# Side-chain swaps in a minibinder against 4a-hydroxytetrahydrobiopterin dehydratase

The target was 4a-hydroxytetrahydrobiopterin dehydratase from Pichiaceae.

Target sequence: MSKIKYIKLSLTEISNSLKKLPVDYTQSQPWRLSVKSDIQPSVDKLTRQFTFKTFEDTWAFLTKVSMRSHLSGHHPKITTVYNSVEIELTTHDVEGLTELDFQLAKRFTNYANQIGEKPKM

Starting binder sequence: DSEEEEDNPRGEITLDLAEGPSVGDDDDLGPYKAFLIVFLKNADKLSKRQRRTSLRAFKKVYKEFLNQ

This is the structural model for those sequences.
């Protein structure tokens, strides 16, 4: 049984994993892929912005994300302004995305759905 | 241009958990430490009201976490 979290995913596996992420009814911004922008482009980042109704909801989300990241031993880059959070996931060891990035994305999406994001206009 | 939105720097936080102190995964206080590291690194970027609100949010989430 291999280590589940450290195998670099192919583009097909990434596409399938994106389809498995939870959906909400608020037309929130989806997780999106980023390509390394230098001379060797590859898909290496999974990014989403979350917007909540209040600062308190936002900080509750940040707390859940921090605790889960600790338990997983895998730490996203997080940028937050008042009620908005941008999360960026990558697995540096493989210079790309792994199943662990998607497992965390799924958990973070569920946290945001549970708390209730501000609907997109 | 609204200067009010751009002039609220205490609400802007960038958390690079990969850059910060490692949160030990063999520490019984691990989830508590994870919150404290985030909070302490950014407390000066939060208003007094925001610090109070973040602690209230933490208490709620931590109680839920203990019940997993």
């Amino acid at each position: 049984m291999s280590k589940i979290k450290y195998i670099k995913l192919s583009l097909t596996e990434i596409s399938n994993s994106l389809k498995k992420l939870p959906v909400d009814y608020t037309q929130s911004q989806p997780w999106r892929l980023s390509v390394k922008s230098d001379i060797q482009p590859s898909v290496d980042k999974l990014t989403r912005q979350f917007t909540f109704k209040t600062f308190e909801d936002t900080w509750a989300f940040l707390t859940k994300v921090s605790m889960r990241s600790h338990l997983s031993g895998h730490h996203p880059k997080i940028t937050t302004v008042y009620n908005s959070v941008e999360i960026e996931l990558t697995t540096h060891d493989v210079e790309g995305l792994t199943e662990l990035d998607f497992q965390l994305a799924k958990r973070f999406t569920n946290y945001a759905n549970q708390i209730g994001e501000k609907p997109k206009m | 241009d609204s200067e009010e939105e751009e002039d609220n720097p205490r609400g802007e936080i960038t958390l690079d958990l990969a850059e910060g102190p490692s949160v030990g995964d063999d520490d019984d206080l691990g989830p508590y430490k994870a919150f404290l590291i985030v909070f302490l690194k950014n407390a000066d970027k939060l208003s007094k009201r925001q610090r109070r609100t973040s602690l209230r949010a933490f208490k709620k989430v931590y109680k839920e976490f203990l019940n997993q």

All structures and binding outcomes here are a model's in silico predictions, not measurements.

## The strand pairing

I13T was predicted to weaken binding relative to the starting design. I13, on the binder's strand, had made a backbone hydrogen bond with target T80 and packed against it. Threonine keeps the branched shape but is smaller and more polar, so lost nonpolar packing may have mattered, although the variant could not be placed reliably on the target.

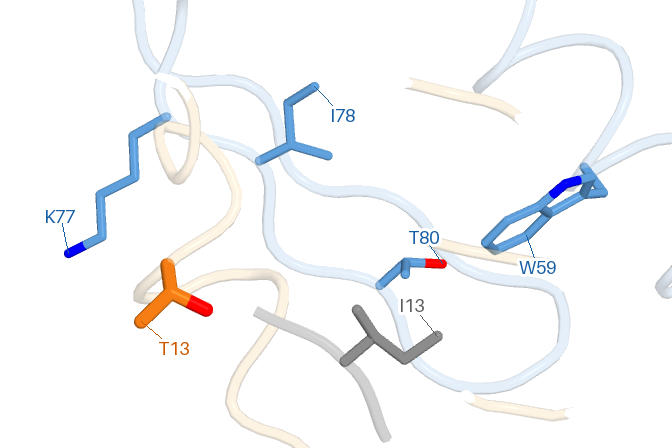
I13T overlaid on the earlier pose, with the old side chain gray, the new one orange, and target W59, K77, I78 and T80 blue. Only one of the repeated predictions is pictured each time, with dashes for its possible hydrogen bonds; the text goes by what most predictions agree on, which may be fewer bonds.

## The helical face around target W59 and T63

A57W brought a large predicted loss. A57, on the binder's second helix, had sat against target W59 and A60. No dependable pose emerged for the variant, but a space suited to a methyl group probably could not take an indole ring.

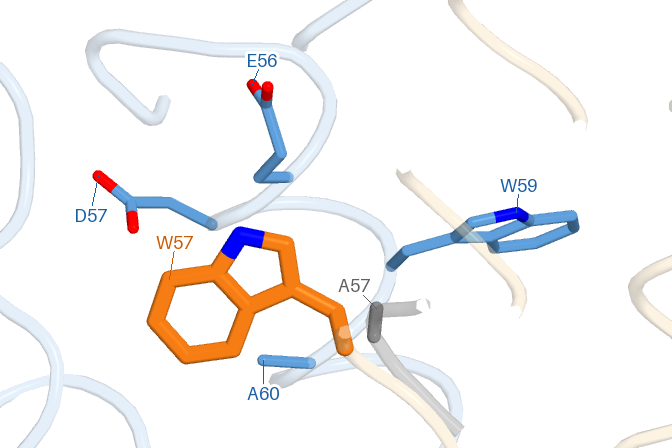
A57W beside target E56, D57, W59 and A60.

S54E also underperformed badly in silico. One turn earlier on the same helix, the small serine had rested on target W59. The glutamate's placement was uncertain, though it may have crowded that ring or brought a negative charge too near target E56.

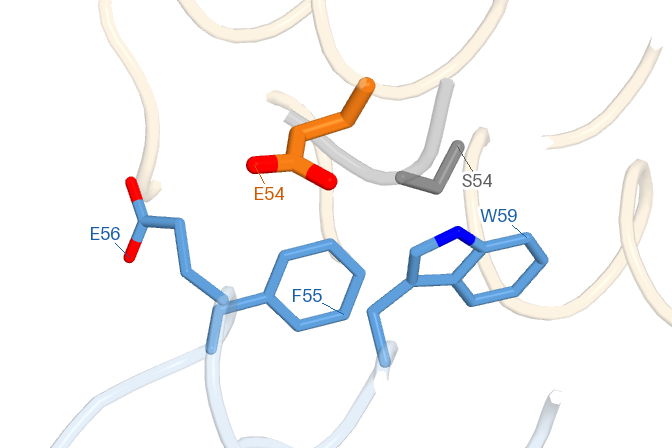
S54E with target F55, E56 and W59.

F35L was predicted to weaken binding sharply. From the binder's first helix, F35 had reached target W59 and T63. Leucine is also hydrophobic, which suggested that the ring's size or flatness mattered, but there was no trustworthy pose to confirm this.

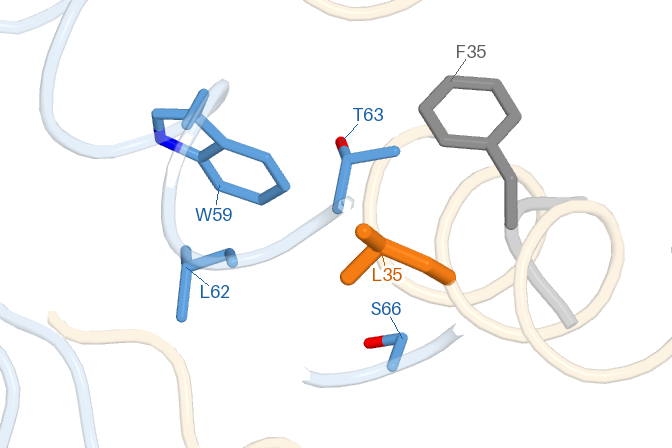
F35L among target W59, L62, T63 and S66.

V38I gave a predicted loss. V38, also on the first helix, had been another neighbour of target W59. The swap added just one carbon, perhaps too much for this spot, though the new contacts remained unresolved.

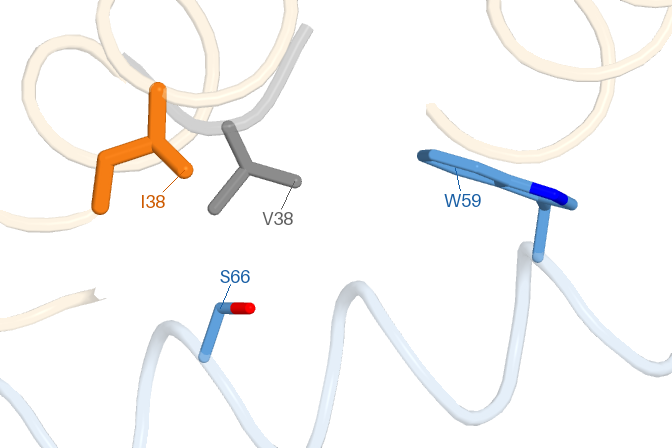
V38I near target W59 and S66.

With V61N, the predicted loss was large. The valine on the second helix had nestled among target A60, T63 and K64. The variant's pose was uncertain, but partly burying a polar amide in place of a hydrocarbon would probably be costly.

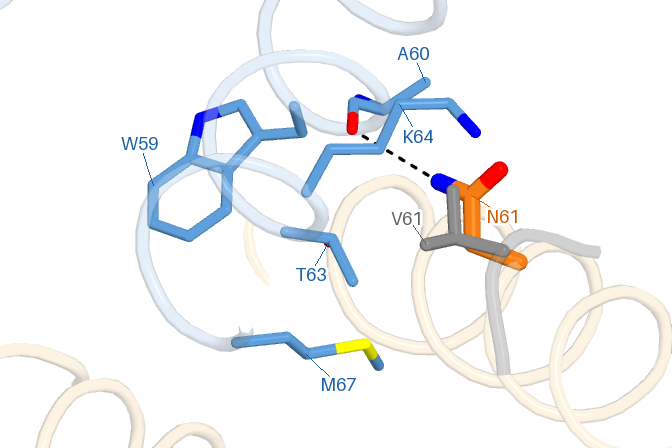
V61N with target W59, A60, T63, K64 and M67.

V61S underperformed in silico too, though less severely. It likewise lacked a reliable pose. Both results were consistent with a need for nonpolar packing against target A60, T63 and K64, with the smaller serine perhaps easier to accommodate than asparagine.

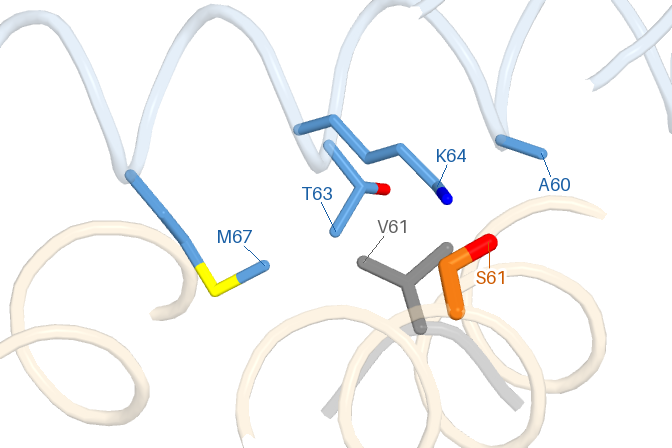
V61S with target A60, T63, K64 and M67.

## The loops flanking the strand

A18L was predicted to weaken binding. This binder loop alanine had only grazed target H75, and the leucine variant could not be placed with confidence, so the contacts did not explain the loss.

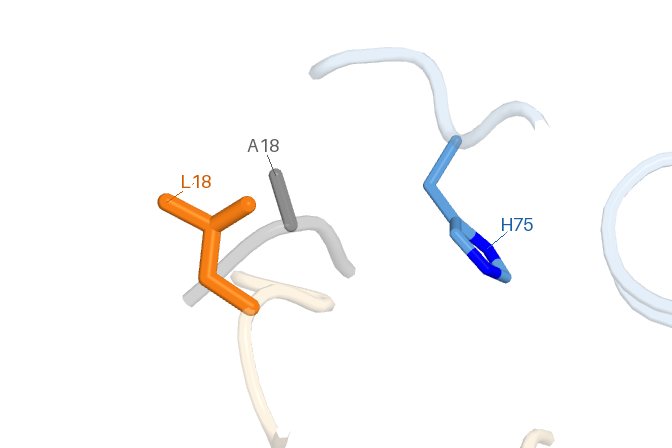
A18L overlaid on the earlier pose, near target H75.

G11P outperformed the starting design in silico and became the working design. The binder's glycine had brushed target T80 and V81. Proline kept those light contacts and added one with target Y82, while neighbouring binder R10 began to pack against that tyrosine. Since proline restricts the backbone, it may have helped by steadying the loop in a useful shape.

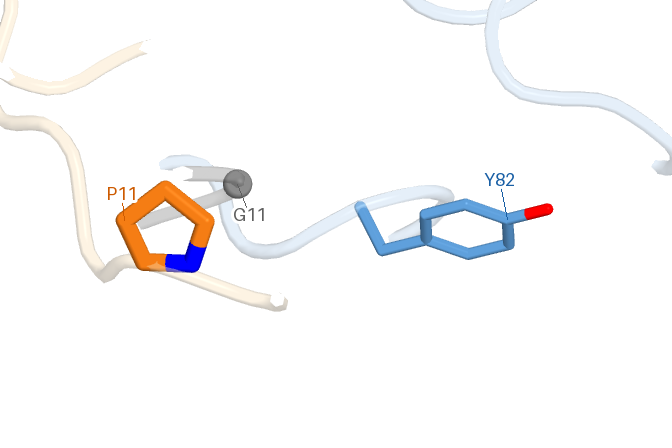
G11P beside target Y82.

L17H + Y62D produced a predicted loss against the new working design. Binder L17 had reached from its loop to target S66, H75 and I78, whereas histidine retained only H75. On the second helix, position 62 touched target M67 as either tyrosine or aspartate. Reduced loop packing or a charge beside methionine could each have been responsible, and neither swap was tested alone.

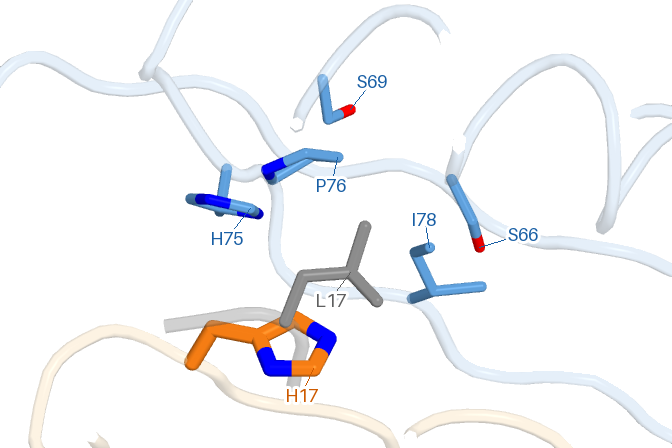
L17H with target S66, S69, H75, P76 and I78.

## The helical face toward target M67

D28V + F58M was predicted to strengthen binding greatly, and both swaps joined G11P in the working design. Position 28, on the binder's first helix, had no persistent target contact before or after. On the second helix, F58 had touched target T63 and M67, while methionine kept only T63 and binder Y32 gained a contact with M67.

The flexible methionine may have let the helices settle more closely, or removing the charge at position 28 may have helped indirectly. The gain could be assigned only to the pair.

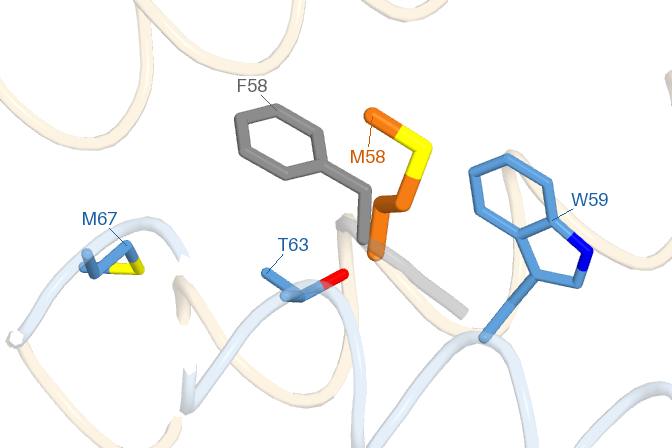
F58M with target W59, T63 and M67.

I13L + F35A underperformed the working design by a wide margin in silico. On the binder's strand, L13 kept the backbone hydrogen bond to target T80 and packed against W59 and T80. Binder F35 had by now covered target W59, L62, T63 and S66, but alanine merely skimmed T63, S66 and M67. Binder M58 gained target W59, while binder Y32 lost M67. The space left by the missing ring seemed the likelier cause, although the swaps were not separated.

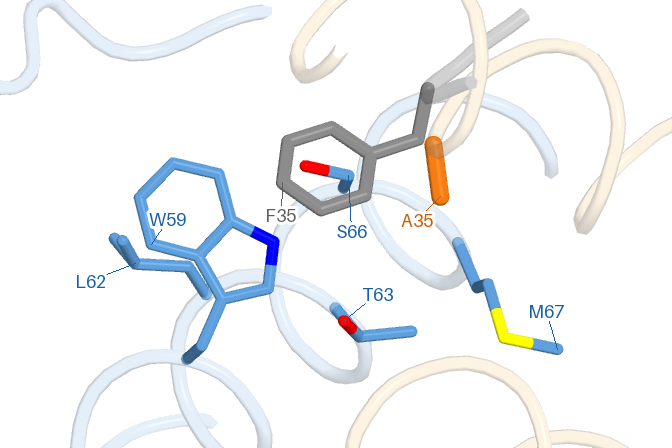
F35A among target W59, L62, T63, S66 and M67.

## The patch around target F55, E56 and W59

R10W led to a large predicted loss. The tryptophan preserved the binder loop's contact with target Y82 and also reached F55. However, binder L46 lost its contact with F55, binder A57 lost target A60, and the salt bridge from binder E64 to target K64 disappeared. The bulky ring apparently made its new contact at the expense of the second helix's fit.

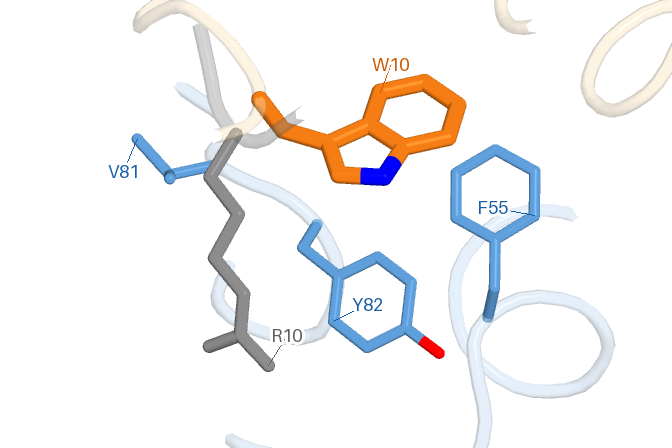
R10W with target F55, V81 and Y82.

R56A left predicted binding about unchanged and was not carried forward. The arginine on the second helix had formed a salt bridge with target E56, and alanine made no lasting contact. Such bridges often contribute little when exposed, because water solvates the separate charges well, and that may have applied here.

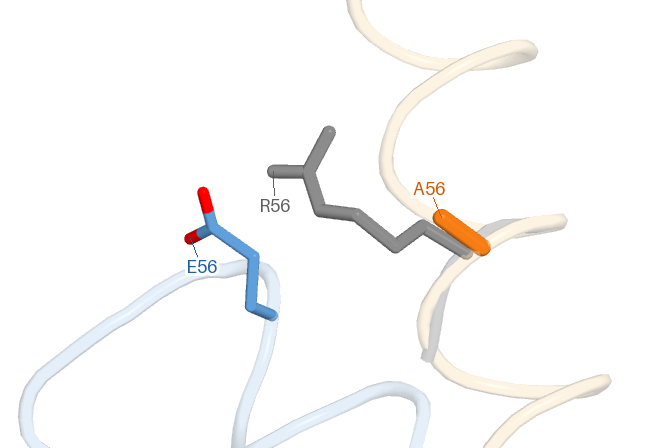
R56A opposite target E56.

F35L, now tried in the working design with its three swaps, was predicted to weaken binding. Leucine held target W59, L62 and T63 but no longer reached S66. Elsewhere, binder I13 gained target W59, binder V28 gained M67, and binder D27 made a backbone hydrogen bond to H70. Meanwhile, binder L17, P31 and Y32 lost target I78, L71 and M67, respectively. The penalty was milder than in the starting design, but again suggested that phenylalanine filled this site better.

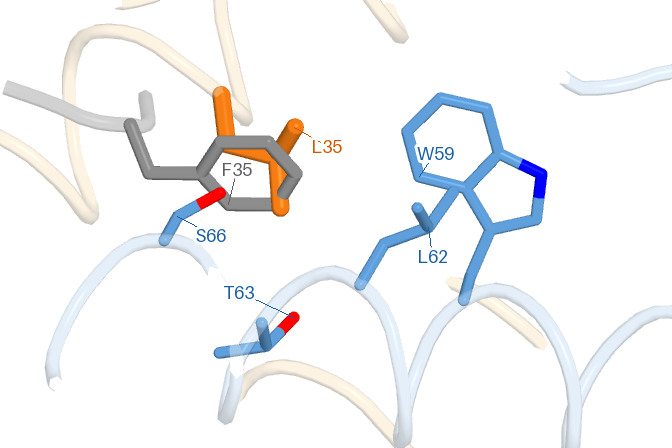
F35L with target W59, L62, T63 and S66.

I13R + L46Y caused a large predicted loss. Arginine had no stable target contact, and the backbone hydrogen bond from position 13 to target T80 was gone. In the loop between the binder's helices, tyrosine touched target F55 as leucine had. Binder V28 picked up target M67 and L71, and binder F39 picked up F55, but binder R10, P31 and Y32 lost target Y82, L71 and M67, respectively. Disrupted strand pairing was a plausible cause, though the larger tyrosine could also have shifted the binder.

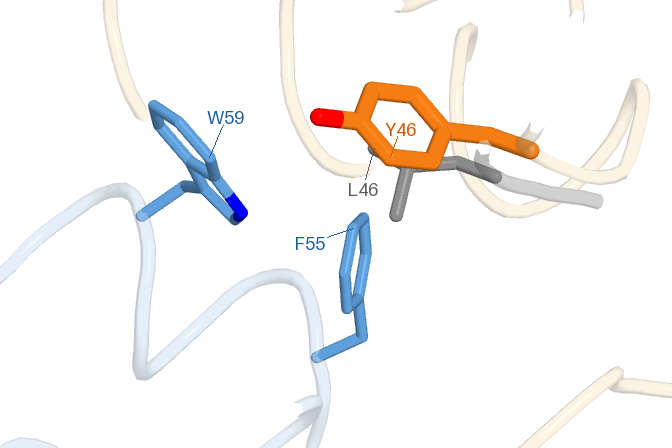
L46Y near target F55 and W59, with the old binder overlaid on the new pose.

## The edge at target H70 and L71

P31A gave a predicted gain and was kept. On the binder's first helix, alanine touched target M67, H70 and L71 just as proline had, while binder F65 gained a contact with target K64. The unchanged local contacts did not explain the result. Alanine favors helices and restores the backbone NH that proline lacks, so the benefit may have come from better helix geometry.

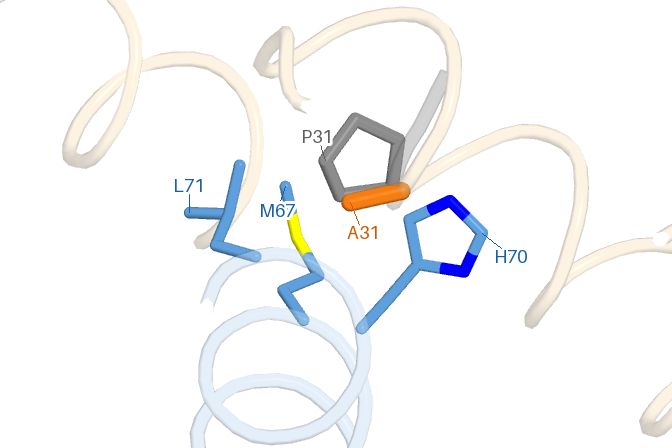
P31A with target M67, H70 and L71.

## The whole interface

The best design carried G11P + D28V + P31A + F58M. It far outperformed the starting design in silico, and its interface was modelled with confidence.

Final binder sequence: DSEEEEDNPRPEITLDLAEGPSVGDDDVLGAYKAFLIVFLKNADKLSKRQRRTSLRAMKKVYKEFLNQ

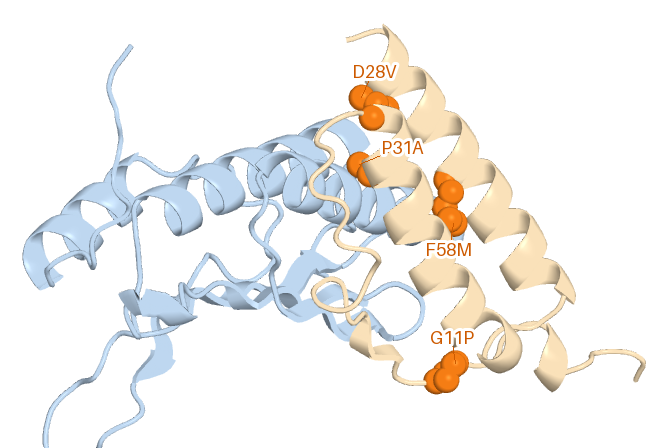
The final complex, with the target pale blue, the binder pale orange and the side chains that differ from the start as orange spheres.

The predictions favored a binder that paired its strand with the target's while covering the neighbouring helix. Binder I13 and L15 made backbone hydrogen bonds to target T80 and I78, with nonpolar L17 packing alongside. On the helical face, the preferred side chains were an aromatic F35 against target W59, L62, T63 and S66, small residues at binder positions 54 and 57 beside W59, and a nonpolar V61 among target A60, T63 and K64.

Around that core, the predictions favored proline at binder position 11, alanine at 31, and V28 together with M58, while the salt bridge from binder R56 appeared dispensable. They disfavored extra bulk at binder positions 10, 18, 38, 54 and 57, polar residues at 13 and 61, and smaller side chains at 35. A new contact was not enough to earn a predicted gain, particularly when it came with lost packing elsewhere.